A binder for this site must cover aromatic and aliphatic side chains, which shed water readily, while accommodating nearby charged groups, which are costly to strip of water without a polar partner. The target is a phage protein from Vibrionaceae, possibly a single domain of it, and the binder is a nanobody. Every structure and outcome here comes from a prediction model, with no binding measured.

Target sequence: MAIQAVEVKRDEMGNFVHPDYPWALESGDYADVAMWFVDHGLFYQVDLFDRSASEELKREFYQSESKNLTIWNPKPPCAGAFLLAIQNYEDEPYAVWAVHAEQIRAV

Starting nanobody: QVQLQESGGGLVQPGGSLRLSCAASGSDLGDYDVGWYRQPPGKQREWVATINVLNRTSYADSVKGRFAISRDNAKNTVYLQMNDLKPEDTAVYYCNAQIFIKESWGQGTQVTVSS

Structure prediction before any mutation:
Amino acid sequence: MAIQAVEVKRDEMGNFVHPDYPWALESGDYADVAMWFVDHGLFYQVDLFDRSASEELKREFYQSESKNLTIWNPKPPCAGAFLLAIQNYEDEPYAVWAVHAEQIRAV
Amino acid sequence: QVQLQESGGGLVQPGGSLRLSCAASGSDLGDYDVGWYRQPPGKQREWVATINVLNRTSYADSVKGRFAISRDNAKNTVYLQMNDLKPEDTAVYYCNAQIFIKESWGQGTQVTVSS
Repeated sequence: MAIQAVEVKRDEMGNFVHPDYPWALESGDYADVAMWFVDHGLFYQVDLFDRSASEELKREFYQSESKNLTIWNPKPPCAGAFLLAIQNYEDEPYAVWAVHAEQIRAV
Repeated sequence: QVQLQESGGGLVQPGGSLRLSCAASGSDLGDYDVGWYRQPPGKQREWVATINVLNRTSYADSVKGRFAISRDNAKNTVYLQMNDLKPEDTAVYYCNAQIFIKESWGQGTQVTVSS
């Protein structure tokens, strides 16, 4: 069935994972991941904290003892995009966005 | 918009090796999923390998164990190391970079595997 946006409830460390998140994105064969997005009619984008956050925010994050992501509020890449994940993996934080291809084609 | 330039193609004997390069300008490839595709003579373009933004790699079955894709963000370049080349690997090889809905292709580089 169609994957839909859910309310983003970040945990105490600022992490969020969509219930239908494709865990293979992080550890699996990329072809299986690409098929998953195609099968669900989704485009996706990965925002890397180190590449997208301001220098000020990066300084604040890396100087902190907790490495807590609550200070990072990445922006959706387009109208209708929804979060699949926002996580910190071994001090490499990232966000994964999805959007339904149908919404892009309507433009 | 990212602009892509492939290089490193050529004529090689079966069993030989080549390393293709895909150098980018205009944007930083570190934000892109980057792939290699090839078009054999008289056939449709086919996927070869991809390296995603998280540096996870994937390969077509026909090249697994022989080809390796890698990324050097400092040089804004993606490579395809091709080992144990076979005549069926003869094709024009294209680099592709994709971020979200945006996609760019290079012009291609010819690889010919022939005795």

Numbering runs sequentially along each chain and follows no antibody scheme. Substitutions are always in the binder, and each candidate is built on and compared with the best design so far.

## Candidate 1

Problem: What does N52W+L54I do in CDR2?

Solution: It ranks lower and is dropped. Binder Asn52 lies against target Tyr30, and binder Leu54 against target Leu25 and Tyr94. The variant cannot be placed reliably. Tryptophan's bulk or isoleucine's branching could disturb the fit.

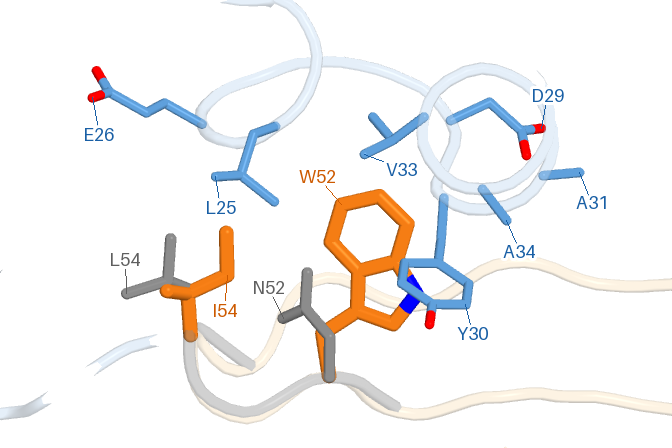
N52W+L54I laid onto the earlier pose near target Leu25 and Tyr30, with old side chains gray, new ones orange and target residues blue. Dashes in these pictures mark polar contacts in a single prediction; a bond that most other predictions lack is treated as absent in the text.

## Candidate 2

Problem: How does G30D fare in CDR1?

Solution: The result is a predicted loss. Binder Gly30 only grazes target Leu48 and Arg51. Aspartate might seem a natural partner for that arginine, but the pose becomes uncertain and the contacts offer no explanation. Glycine stays.

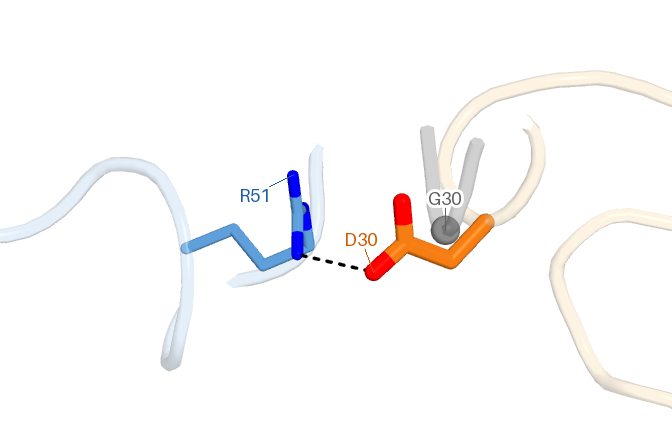
G30D beside target Arg51.

## Candidate 3

Problem: What follows from S58R+F100Y, in CDR2 and CDR3?

Solution: The pair comes out behind in the prediction, without a dependable pose. Binder Ser58 hydrogen-bonds to target Asp29 and the Ala31 backbone. Binder Phe100 nestles among target Phe43, Tyr44, Gln45, Pro77, Cys78 and Val99. Arginine may be too large, or tyrosine's hydroxyl unwelcome in that largely nonpolar pocket.

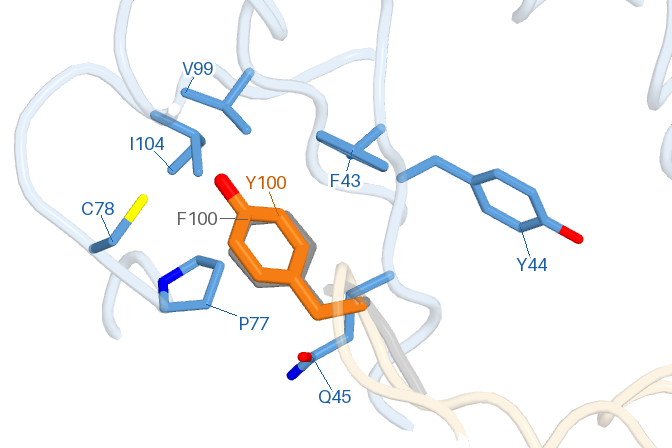
F100Y laid onto the earlier pose among target Phe43, Tyr44, Pro77 and Val99.

## Candidate 4

Problem: What about R56G+F100R, in the same loops?

Solution: This is predicted to be harmful, and its placement is unresolved. Glycine gives up binder Arg56's packing on target Glu26 and cannot offer a side-chain hydrogen bond to its backbone. Arginine brings charge to the pocket that holds binder Phe100. Either could be responsible.

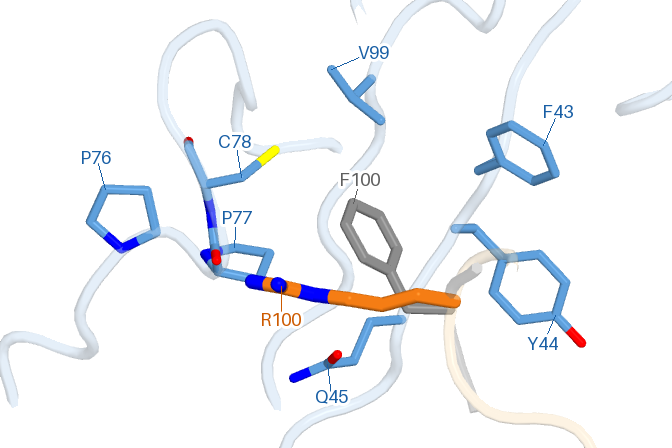
F100R laid onto the earlier pose near target Phe43, Pro77 and Cys78.

## Candidate 5

Problem: What does N52L do on its own?

Solution: It gives a predicted gain and is carried forward. Like asparagine, binder Leu52 rests on target Tyr30, but its nonpolar surface probably suits the ring better. The neighbors adjust: binder Trp47 now meets that ring, while binder Asp33 loses its hydrogen bond to it. Binder Ser58 trades a hydrogen bond with target Asp29 for one with the target's Gly28 backbone.

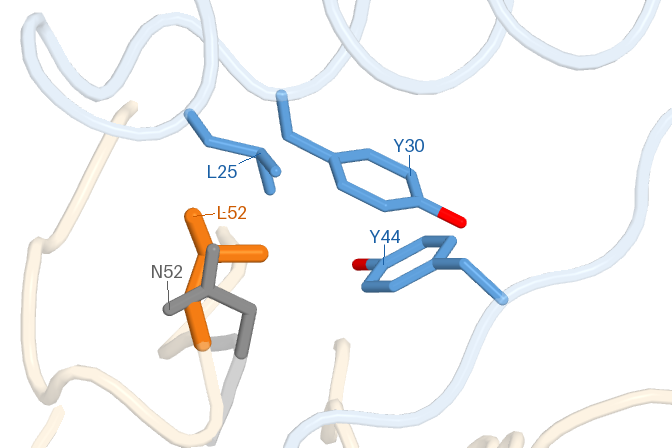
N52L with target Leu25, Tyr30 and Tyr44.

## Candidate 6

Problem: How does D33L+I101F, in CDR1 and CDR3, compare?

Solution: It ranks far lower, with no trustworthy pose. Leucine cannot reproduce binder Asp33's hydrogen bond to target Tyr44. Phenylalanine may also crowd the spot where binder Ile101 meets target Phe43 and Ile104. Their effects cannot be separated.

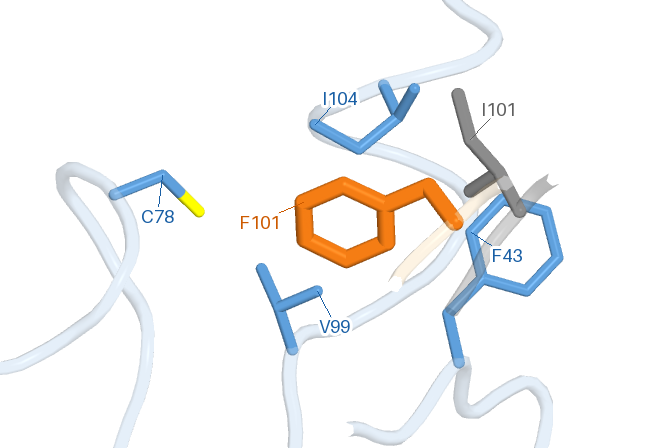
I101F near target Phe43, Val99 and Ile104.

## Candidate 7

Problem: What is the effect of I101K?

Solution: The predicted loss is large, and the model no longer settles on a placement. This single substitution suggests that target Phe43 and Ile104 suit isoleucine's compact hydrocarbon much better than a flexible, charged chain.

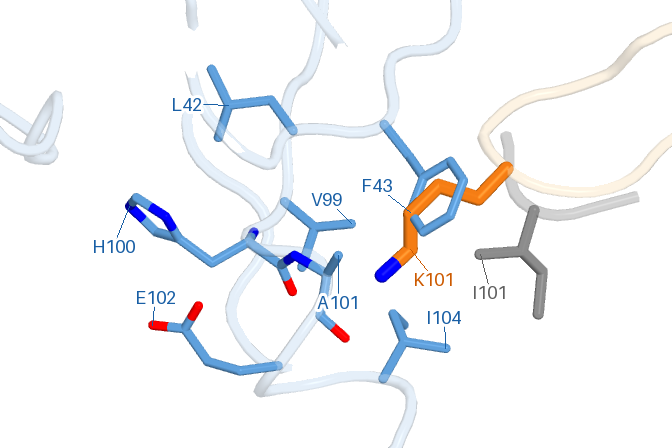
I101K laid onto the earlier pose near target Phe43 and Ile104.

## Candidate 8

Problem: Where does D31Y+R56E, in CDR1 and CDR2, rank?

Solution: It ranks lower, and its pose is doubtful. Binder Asp31 forms a salt bridge with target Arg51, and binder Arg56 now has one with target Glu90. The substitutions remove the first charge and reverse the second, plausibly causing repulsion from the target's acidic residues.

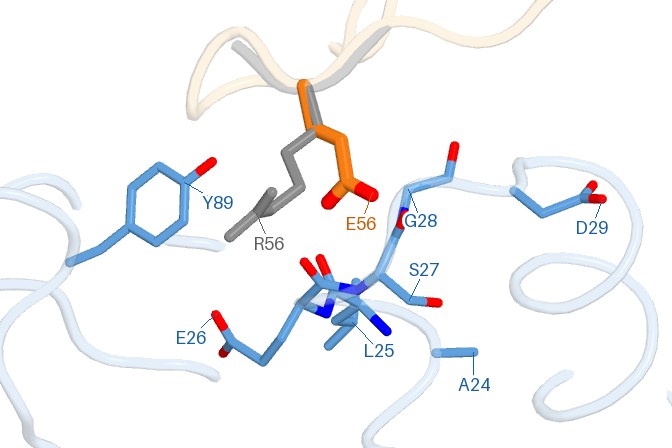
R56E laid onto the earlier pose near target Glu26, Asp29 and Tyr89.

## Candidate 9

Problem: How does V53M+I101V affect CDR2 and CDR3?

Solution: The pair is predicted to be damaging and yields no firm pose. Binder Val53 sits against target Val46 and Leu48, where methionine may be too long. Valine at binder position 101 may cover target Phe43 and Ile104 less fully. Staying hydrophobic does not guarantee a fit.

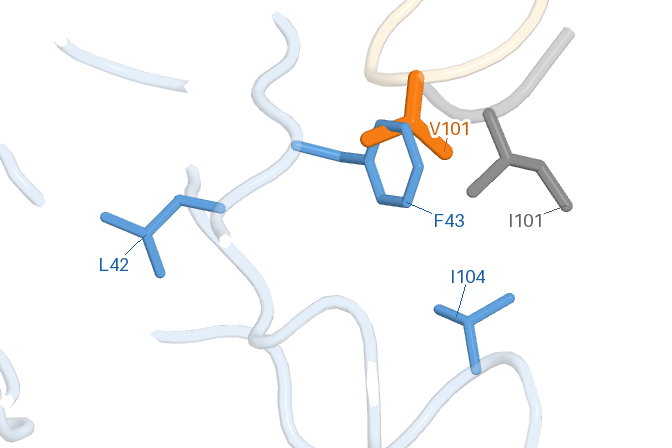
I101V laid onto the earlier pose near target Phe43 and Ile104.

## Candidate 10

Problem: What happens with G30E?

Solution: It is predicted to be tolerated, ranking about level, and is not adopted. Unlike glycine, binder Glu30 packs against target Arg51 and forms a salt bridge with it. Binder Asp28 and Asp31 already pair with that arginine, so another acid may add little.

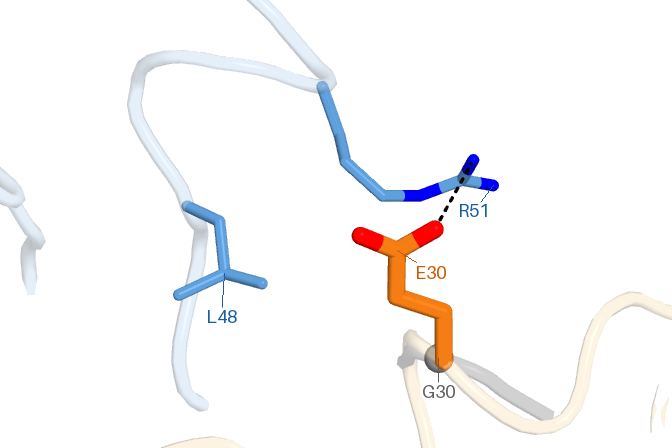
G30E with target Leu48 and Arg51.

## Candidate 11

Problem: How does G30D fare now that binder Leu52 is present?

Solution: Again it comes out behind in the prediction, with an unreliable pose. Since glutamate is tolerated, negative charge near target Arg51 cannot be the whole explanation. Aspartate's shorter reach or backbone preferences might matter.

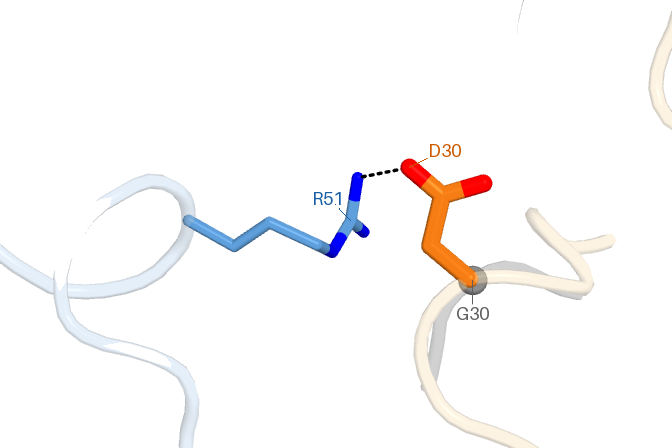
G30D next to target Arg51.

## Candidate 12

Problem: What does G30Y+S58A bring?

Solution: It brings a predicted loss and an ill-defined pose. Binder Ser58 currently hydrogen-bonds to the target backbone at Gly28 and Tyr30, and alanine lacks a hydroxyl. That could matter, as could putting a ring where binder Gly30 scarcely reaches the target.

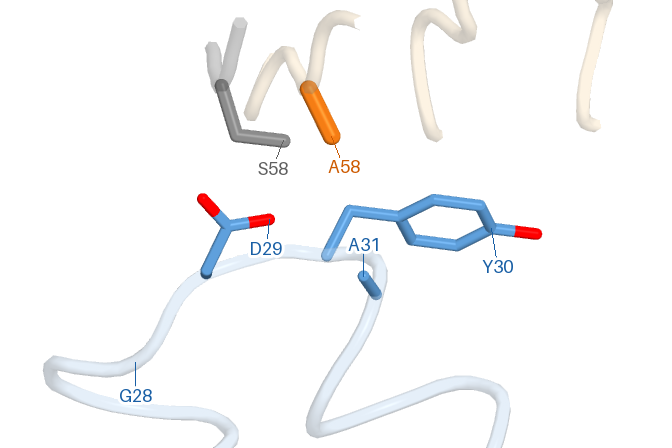
S58A near target Gly28, Asp29 and Tyr30.

## Candidate 13

Problem: How does D31G+F100W perform?

Solution: It ranks lower and cannot be positioned with confidence. Glycine removes binder Asp31's salt bridge to target Arg51. Tryptophan may overfill the pocket of binder Phe100, whose backbone also hydrogen-bonds to that of target Tyr44. Neither cause is isolated.

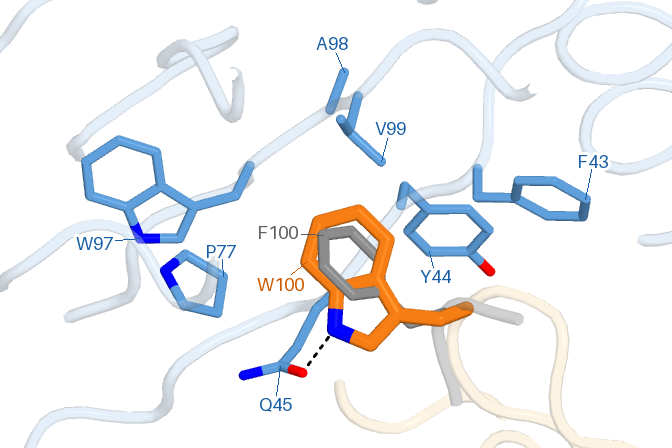
F100W among target Phe43, Tyr44, Trp97 and Val99.

## Candidate 14

Problem: What comes of D28P+I99E, in CDR1 and CDR3?

Solution: The pair is predicted to be harmless but no advance, and is set aside. Binder Pro28 only brushes target Arg51, losing aspartate's salt bridge. Binder Glu99 hydrogen-bonds to target Gln45, where isoleucine simply packed. The effects may cancel, or both may be small.

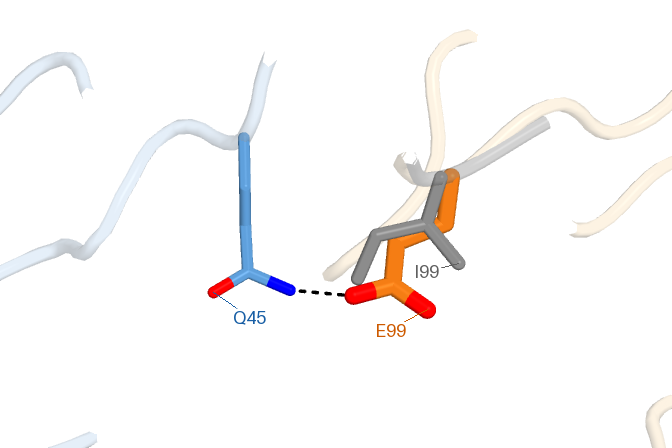
I99E beside target Gln45.

## Candidate 15

Problem: What does T50W+R56Q do to CDR2?

Solution: It comes out behind in the prediction, its placement uncertain. Binder Thr50 lies against target Tyr30, where tryptophan may lack room. Glutamine can still hydrogen-bond but cannot keep binder Arg56's salt bridge with target Glu90.

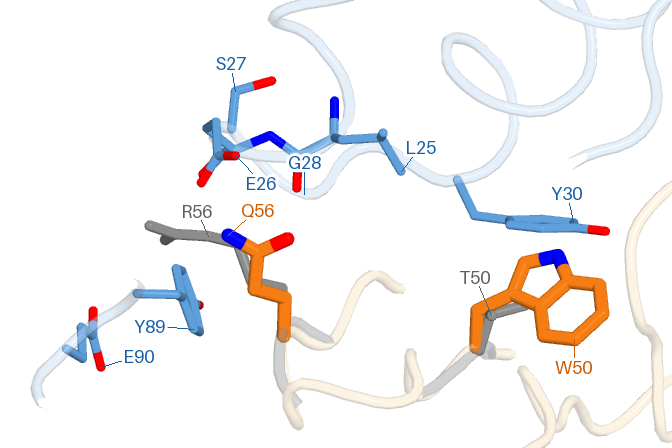
T50W+R56Q laid onto the earlier pose near target Glu26, Tyr30 and Glu90.

## Candidate 16

Problem: How does G30R+I99R compare?

Solution: It ranks far higher, and both substitutions are kept. Binder Arg99 retains isoleucine's packing on target Gln45, adding a hydrogen bond to the target's Val46 backbone and a salt bridge with target Asp47. Binder Arg30 lies against target Arg51 despite their like charges, perhaps helped by nearby binder aspartates. Arg99's contacts offer the more obvious explanation, but neither substitution is tested alone.

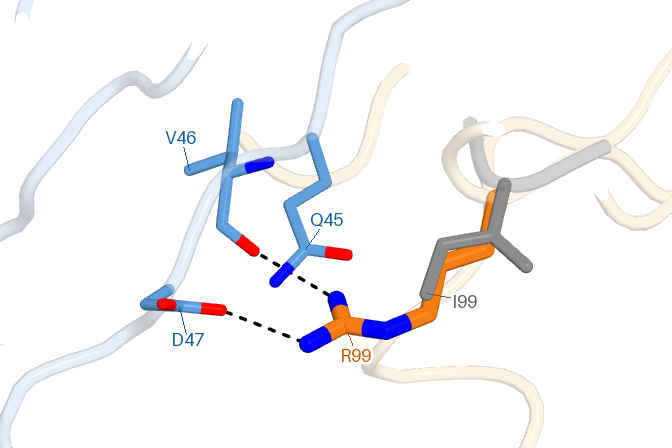
I99R with target Gln45, Val46 and Asp47.

## Candidate 17

Problem: What is the outcome of D33E+L54G?

Solution: It is a predicted loss, and the binder adopts a different pose. Previously binder Asp33 hydrogen-bonded to target Tyr44, and binder Leu54 rested on target Val46 and Tyr94. Neither replacement holds a consistent target contact. Removing leucine's hydrophobic surface is one plausible cause.

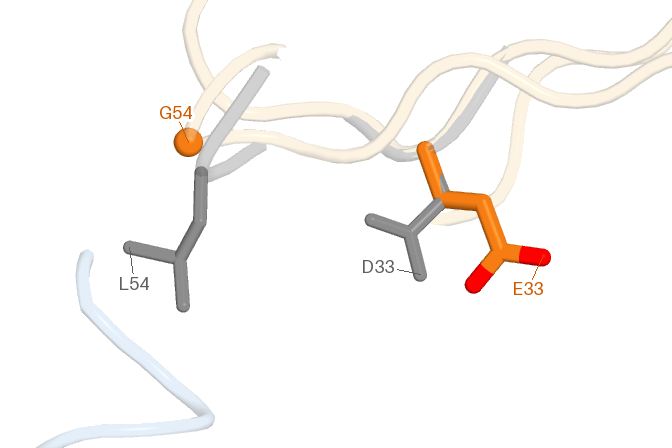
L54G+D33E with the old binder laid onto the new pose, and no target residue close enough to draw.

## Candidate 18

Problem: What about D33E+T50G?

Solution: This is predicted to be advantageous and becomes the best design so far. Binder Glu33 keeps the hydrogen bond to target Tyr44 and also packs against it. Binder Gly50 largely gives up threonine's contact with target Tyr30, while binder Trp47 gains contact with target Ala31. Glycine may make room for the longer acid, though credit belongs to the pair. Glutamate's acceptance here casts suspicion on L54G in the previous candidate.

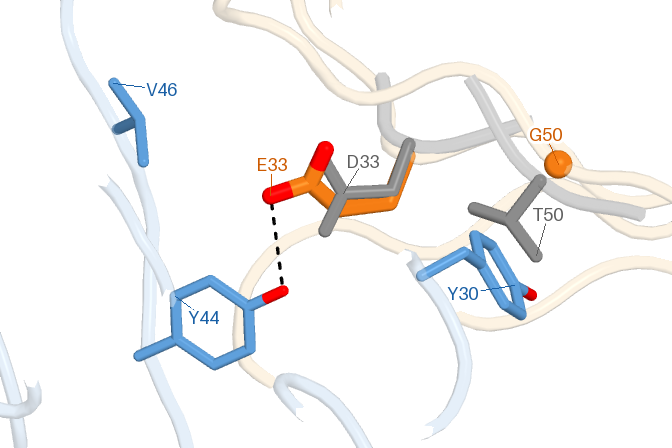
D33E+T50G with target Tyr30, Tyr44 and Val46.

## Candidate 19

Problem: How does G35N+F100D, in CDR1 and CDR3, fare?

Solution: It ranks far lower, with no credible pose, and is discarded. Binder Gly35 just skims target Tyr30, and asparagine may crowd it. Replacing binder Phe100 with aspartate removes the ring and brings charge to a mostly nonpolar pocket, a likely but unisolated cause.

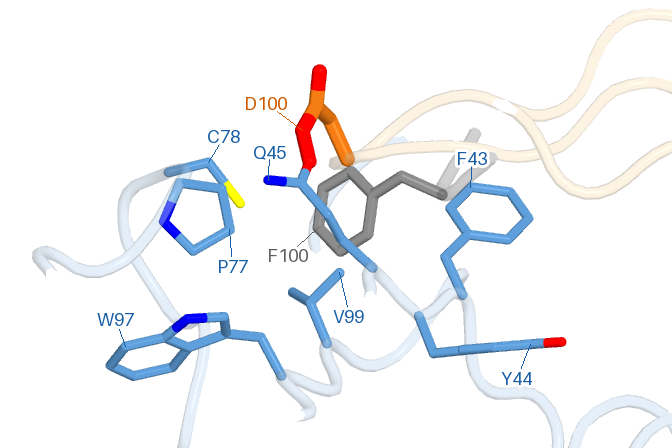
F100D among target Phe43, Tyr44, Pro77 and Val99.

## What the predictions favor

The best design overall is candidate 18, carrying G30R+D33E+T50G+N52L+I99R. It ranks far higher than the start, with a confidently predicted interface.

Final nanobody: QVQLQESGGGLVQPGGSLRLSCAASGSDLRDYEVGWYRQPPGKQREWVAGILVLNRTSYADSVKGRFAISRDNAKNTVYLQMNDLKPEDTAVYYCNAQRFIKESWGQGTQVTVSS

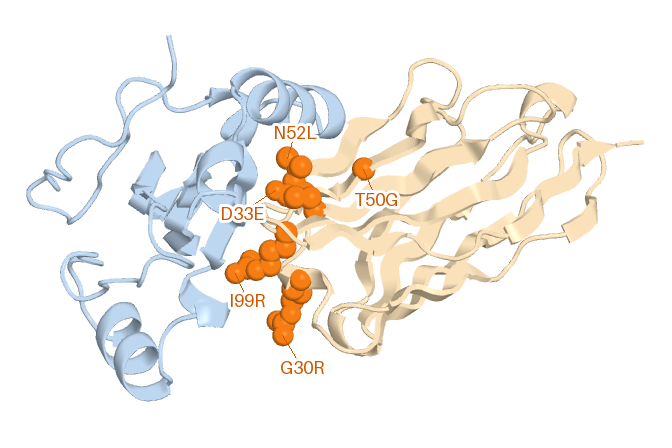
The final complex, with the target pale blue, the binder pale orange and side chains that differ from the start as orange spheres.

The predictions favor closely fitted hydrophobic side chains. Binder Phe100 and Ile101 cover the region around target Phe43, while binder Val53 and Leu54 meet target Val46, Leu48 and Tyr94. Target Tyr30 is served by binder Leu52 and framework Trp47, plus a hydrogen bond from framework Tyr37.

Around these, the favored polar groups have specific partners: binder Arg99 with target Asp47, binder Arg56 with target Glu90 and nearby backbone, binder Ser58 with the target's Tyr30 backbone, and binder Asp31 and the seemingly more dispensable Asp28 with target Arg51. Binder Glu33 suits target Tyr44 when accompanied by Gly50. Binder Arg30 is supported only alongside Arg99.

The clearest binder substitutions to avoid are lysine at 101 and aspartate at 30. Replacing Phe100, Arg56, Ser58 or Asp31, shrinking Leu54, and putting tryptophan at 50 or 52 also accompany predicted losses, though only in paired substitutions.